# Interface changes in a nanobody designed against a winged helix-turn-helix regulator

The starting design is a nanobody (VHH) that sits against a largely helical surface of a winged helix-turn-helix transcriptional regulator from Gemmatimonadota.

Target sequence: MSGVPVESESPHVKETARMLRCLGHPVRLCILDLLERRGELTVGEIHDALDLEQAAASQHLNLMRDRGILARRKEGVNAYYRIGDDRALKVLACIRSGQP

Starting nanobody: QVQLQESGGGLVQAGSSLRLACAATGSIAGADSVGWYRQAPGKQRGMVAIIYYSGYINYADSVKGRFTISRDNAKNTVYLQMNSLKPEDTATYYCHAAIYGSRGGRRGTYHYWGQGTQVTVSS

Predicted complex (target, then binder):
């Protein structure tokens, strides 16, 4: 019997896989890239910068937050998003190093 | 301060090709996005092709496989190669850039538009 139960190793791998599935979308990678360069932005600022419909931007941002990739804070009527997972930053760095 | 100027429009027959160019007076290399939009009479302005800072390129479905956007950072210019033109491609084509910067002490994304170039495709 191994000294490390398979179940304890599976949660990290499952969580990482879920995060990678979320980042497997070009628009969500553009959002990640934008937030890395700008820090914290509102939904309005994000969809304006990337020419996204507001509903589509909100859907991407909600999914990325639900997966722990982004963190959200409210201030009045505005929701601000920032990158909340260092693993997402490592994925972005890997993608950038592979660009021609 | 960025100014954008389109060129390369004209009247062509269906099936022909045109290459649009957008020359910028200020640097667009760091723009969050640069791209081409078009507007036919009586219609809303619509996206044709965008290059994002990340390198991702998004095309409108109606132009995929026929149009190619590119940029030359040394010339500070964005191009749109339009092949297999159709009458429905007839529009005024606008260059656009979304650039993060400061205006009057306020940081944010600012949008710059060219004056447009007419493309007319006859059947």

Residues are numbered sequentially along each chain, not by an antibody scheme. In CDR1, D32 forms salt bridges with target R37 and R38. CDR2 lays tyrosines against target P26, C30, R37 and L50, while CDR3 meets target R38, D48 and A49. Framework Y37 hydrogen-bonds to target D51.

However plausible, all structures and binding effects here are computed, not measured. Each mutant is built on and compared with the template, the best design so far.

## 1. Y52A

Binder Y52 rests against target C30 and L50 and hydrogen-bonds to the L50 backbone. Changing it to alanine is predicted to destabilize the complex greatly. No reliable binding geometry emerges, suggesting that the tyrosine anchors CDR2.

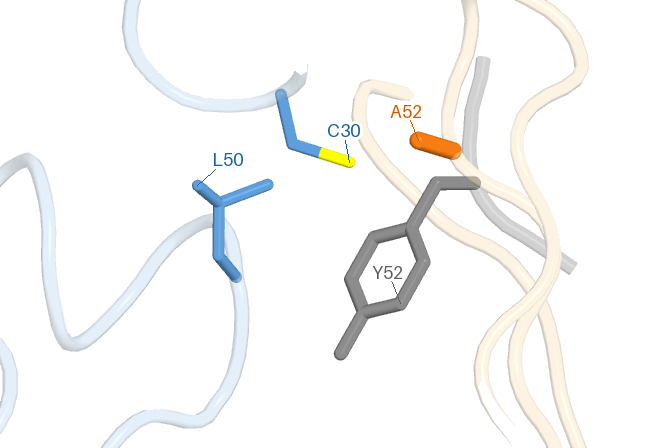
Y52A beside target C30 and L50, with the old side chain gray, the new one orange and target residues blue. These views use one predicted model apiece and draw its polar contacts as dashes; the description keeps to bonds found in a majority of the models.

## 2. S33R

In CDR1, S33 only grazes target A49. With arginine, the modelled interface improves, and this mutant becomes the template. R33 lies along target A49, L50 and D51 and hydrogen-bonds to the D48 and A49 backbone, at a helix end where exposed carbonyls suit a positive group. Elsewhere, the binder's G30 backbone bonds to target R38, and binder Y100 reaches target L41 and E45, so the benefit may be partly indirect.

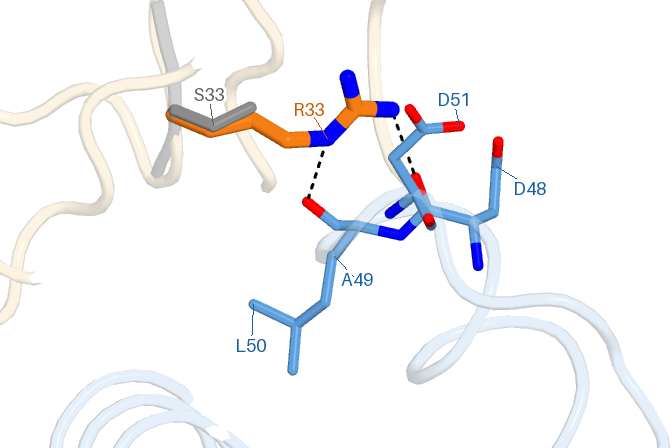
S33R with target D48, A49, L50 and D51.

## 3. Y53R

Y53 in CDR2 leans on target R37. The arginine mutant is expected to be a much weaker binder. R53 still touches R37, but brings two positive charges together, which probably repel. Binder G30, S54 and Y100 also lose contacts.

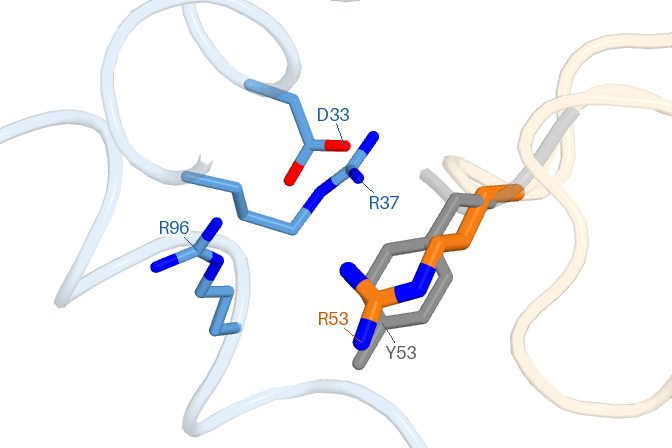
Y53R near target D33, R37 and R96.

## 4. G30D, Y100F and G101S

Binder G30 bonds through its backbone to target R38, binder Y100 contacts target R38, L41 and E45, and neighbouring G101 has no lasting partner. Together, the three changes are predicted to stabilize the complex, and all enter the template.

D30 adds a salt bridge to R38, F100 keeps the ring's contacts, and S101 remains unengaged. Binder R107 gains a hydrogen bond to the target's E40 backbone and a salt bridge with E45. No single change can be credited.

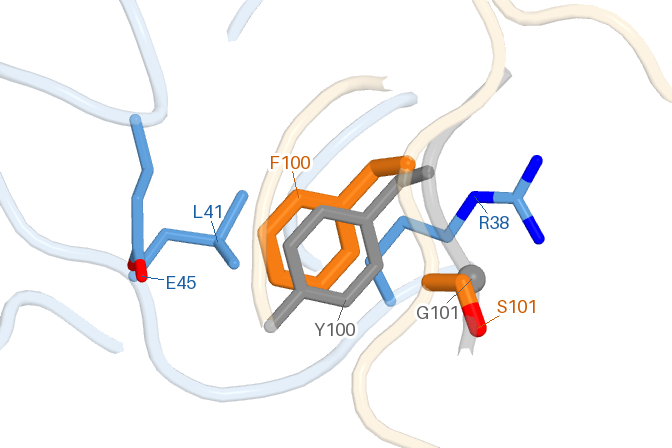
Y100F and G101S with target R38, L41 and E45.

## 5. R33A

This change removes the binder arginine that runs along target D48 to D51. The modelled interface is about as good as before, and the template keeps R33. A33 only brushes target A49, but binder Y37 and H111 settle against target D51 and D48, respectively. These contacts may compensate, making the arginine's hydrogen bonds dispensable here.

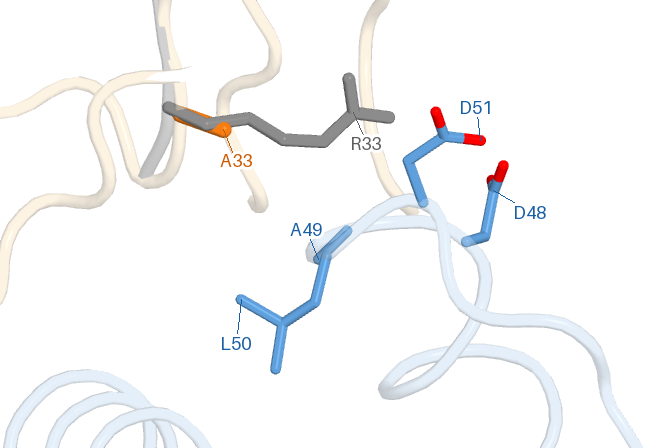
R33A alongside target D48, A49, L50 and D51.

## 6. R107I

R107 in CDR3 bonds to the target's E40 backbone and pairs with E45. With isoleucine, the modelled interface deteriorates sharply. I107 makes no stable contact, binder F100 loses target E45, and binder T109 loses target A49. The arginine's polar links, which a hydrocarbon cannot form, likely hold the loop in place.

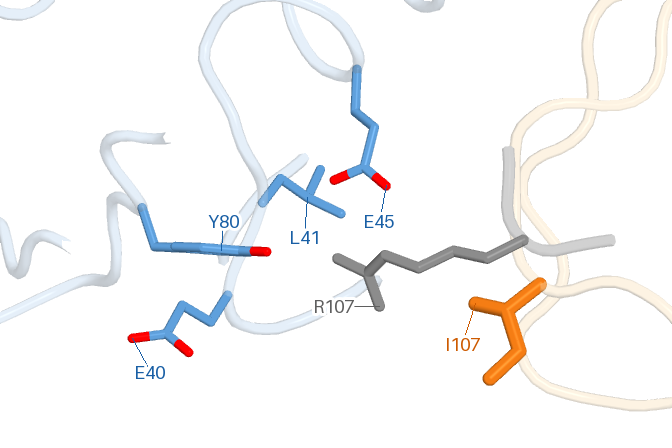
R107I with target E40, L41, E45 and Y80.

## 7. D30N

Binder D30 meets target R38 through a salt bridge and a backbone hydrogen bond. Asparagine leaves predicted stability essentially unchanged and is not carried forward. N30 keeps only the backbone bond, implying that the charge contributes little.

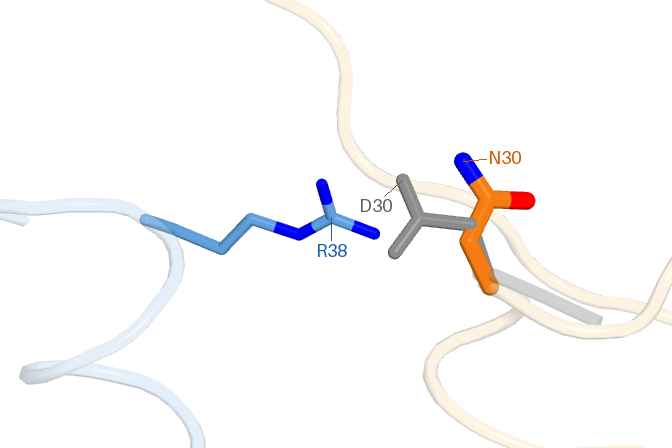
D30N beside target R38.

## 8. Y53F

This change removes the hydroxyl from binder Y53, which lies against target R37. The mutant is expected to bind about as well as the template, which retains tyrosine. F53 preserves the contact, so the ring appears to be what counts, consistent with the general tendency of aromatic faces to associate with arginine.

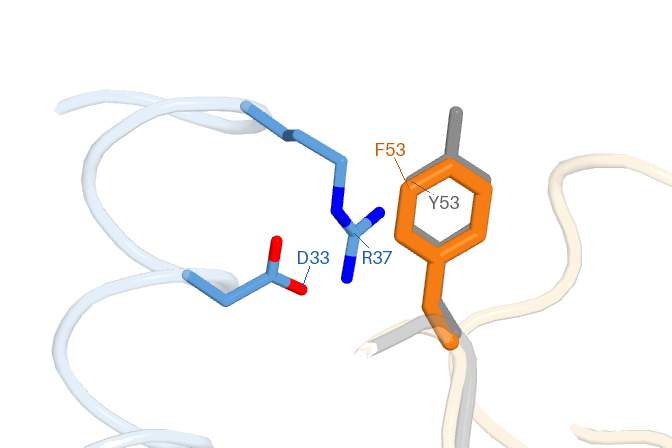
Y53F near target D33 and R37.

## 9. F100K

Binder F100 covers target R38, L41 and E45. Lysine is predicted to destabilize the complex severely. K100 touches only R38, and binder D30 and T109 lose contacts, although binder R107 gains some. A flexible, positive side chain is probably a poor substitute for a broad ring beside an arginine and a leucine.

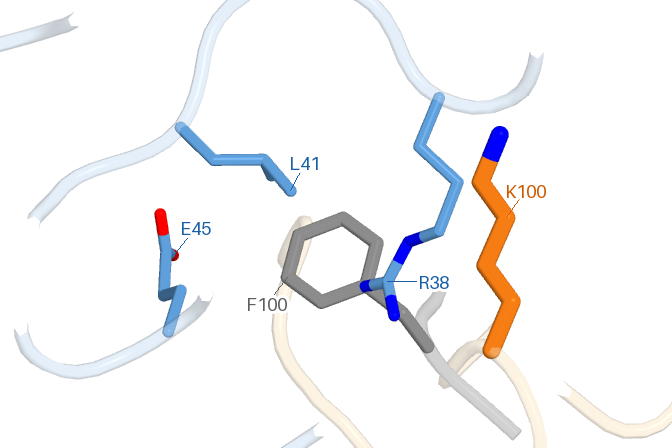
F100K with target R38, L41 and E45.

## 10. D30E, I50V and A98G

In the template, binder D30 pairs with target R38, binder I50 touches target D51, and binder A98 skims target A49. The combined changes make little difference to the modelled interface, and none is adopted. E30 keeps just the backbone hydrogen bond, while the smaller V50 and G98 have no persistent target contact. The lost interactions seem minor, though opposing effects could cancel.

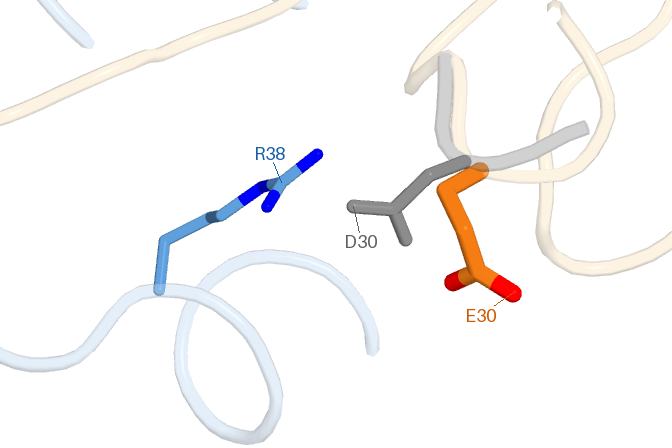
D30E next to target R38.

## 11. D30N, R33A and F100Y

Binder D30 engages target R38, binder R33 spans target D48 to D51, and binder F100 meets target R38, L41 and E45. The triple mutant is expected to be a weaker binder.

The salt bridge at position 30 and most contacts at 33 disappear, while Y100 keeps the ring's partners and binder H111 settles against target D48. D30N and R33A are each tolerated alone, so the cost may come from combining them, from the restored hydroxyl, or from both.

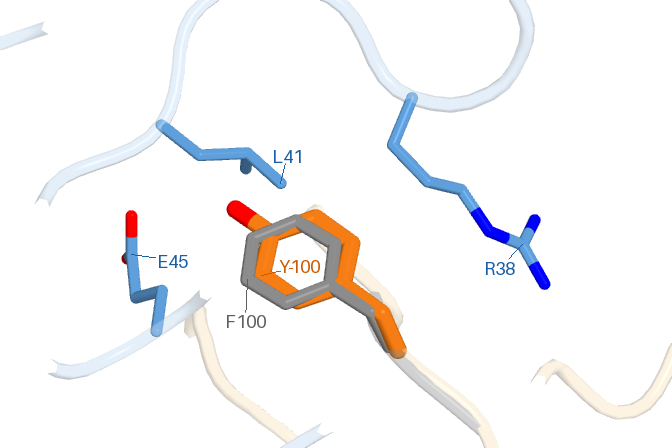
F100Y among target R38, L41 and E45.

## 12. Y52W

Tryptophan replaces the binder tyrosine that contacts target C30 and L50 and bonds to the L50 backbone. The modelled interface deteriorates greatly. W52 additionally reaches target V27 and L52 but lacks the hydrogen bond, and binder S54 and T109 lose contact with target D33 and A49, respectively. Taken with Y52A, this suggests a site matched to tyrosine's size and hydroxyl.

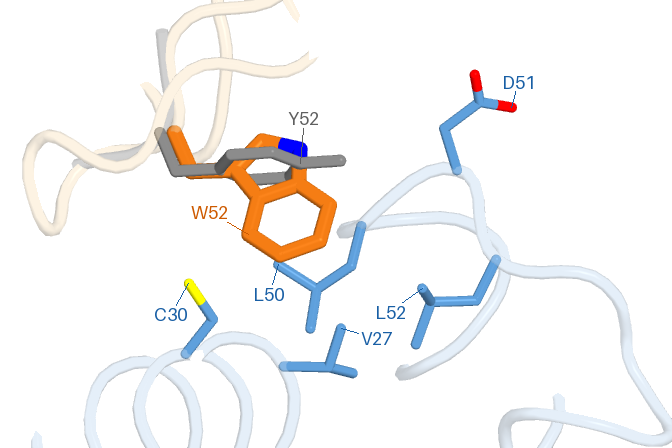
Y52W with target V27, C30, L50, D51 and L52.

## 13. R107H

Binder R107 links the target's E40 backbone and E45 side chain. Histidine is predicted to destabilize the complex. H107 hydrogen-bonds to E45 but loses the salt bridge and the bond to E40. Being shorter and mostly neutral, it seems to do only part of arginine's job, which would explain a loss milder than with isoleucine.

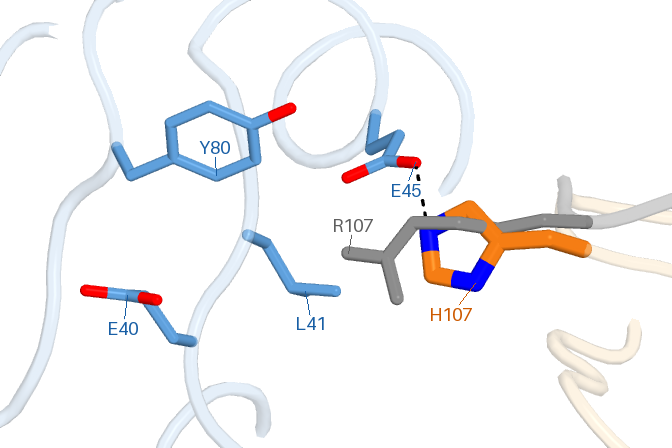
R107H near target E40, L41, E45 and Y80.

## 14. S54L

S54 in CDR2 touches target D33, and its backbone bonds to target Q99. The leucine mutant is expected to be a stronger binder and becomes the template. L54 keeps both interactions and adds target L29, L92 and I95. It probably buries a hydrophobic patch that serine is too small and polar to cover.

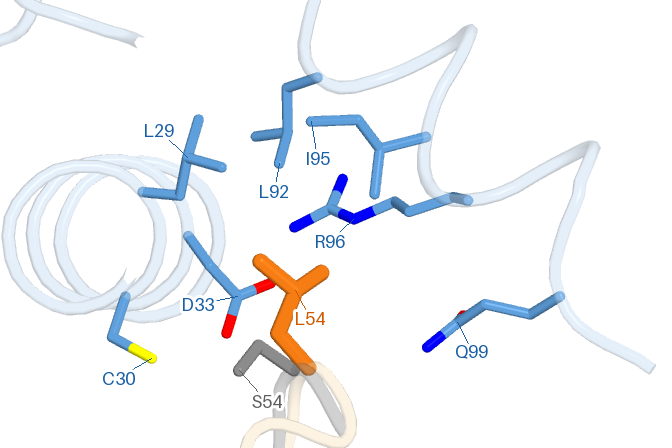
S54L among target L29, D33, L92, I95 and Q99.

## 15. L54W

Binder L54 nestles among target L29, D33, L92 and I95. With tryptophan, a large destabilization of the complex is predicted. W54 gains target C30 and loses L92, while keeping the other contacts and the backbone bond to target Q99. That exchange hardly explains the size of the effect; the rigid ring may simply fit poorly.

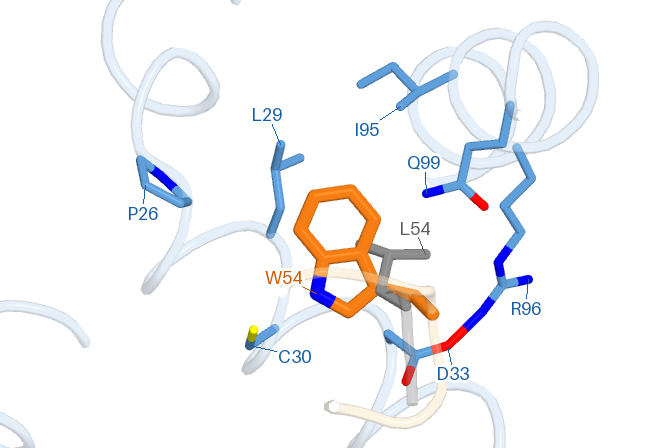
L54W with target L29, C30, D33, I95 and Q99.

## 16. D32S

Binder D32 sits against target L34 and forms salt bridges with R37 and R38. Serine makes the modelled interface deteriorate severely. S32 has only glancing contact with target L34 and A49, and binder F100 loses target E45. Losing the negative charge that pairs with both arginines is the likely cause.

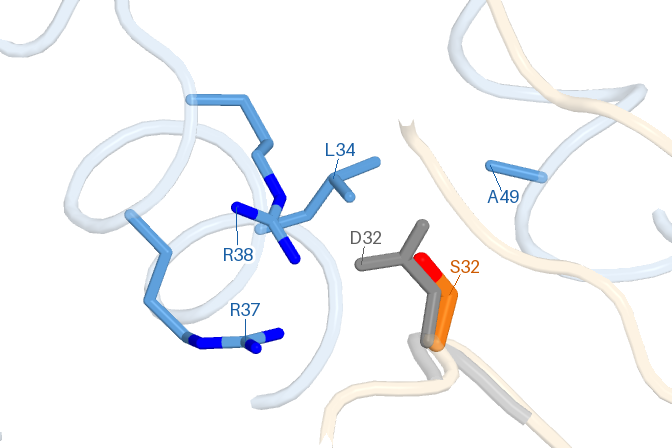
D32S beside target L34, R37, R38 and A49.

## The final design

The best design is mutant 14, carrying G30D, S33R, S54L, Y100F and G101S. Its interface is modelled with confidence, and it is expected to be a much stronger binder than the starting nanobody.

Final sequence: QVQLQESGGGLVQAGSSLRLACAATGSIADADRVGWYRQAPGKQRGMVAIIYYLGYINYADSVKGRFTISRDNAKNTVYLQMNSLKPEDTATYYCHAAIFSSRGGRRGTYHYWGQGTQVTVSS

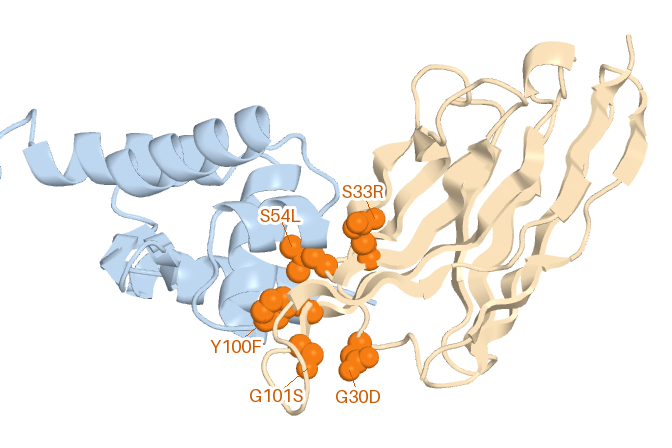
The final complex, with the target pale blue, the binder pale orange and side chains that differ from the start as orange spheres.

## What this target wants from a binder

The predictions favor complementary charges at two binder positions: aspartate at 32 for target R37 and R38, and arginine at 107 for target E45 and the E40 backbone. They also favor tyrosine at 52 against target C30 and L50, aromatic rings at 53 and 100 beside the target's arginines, and leucine at 54 on the hydrophobic patch of target L29, L92 and I95.

Binder positions 30 and 33 are more forgiving, although changing both along with 100 carries a predicted cost. The changes to avoid are positive charge at 53 or 100, loss of charge at 32 or 107, truncation at 52, and tryptophan at 52 or 54, where fit appears to matter more than bulk.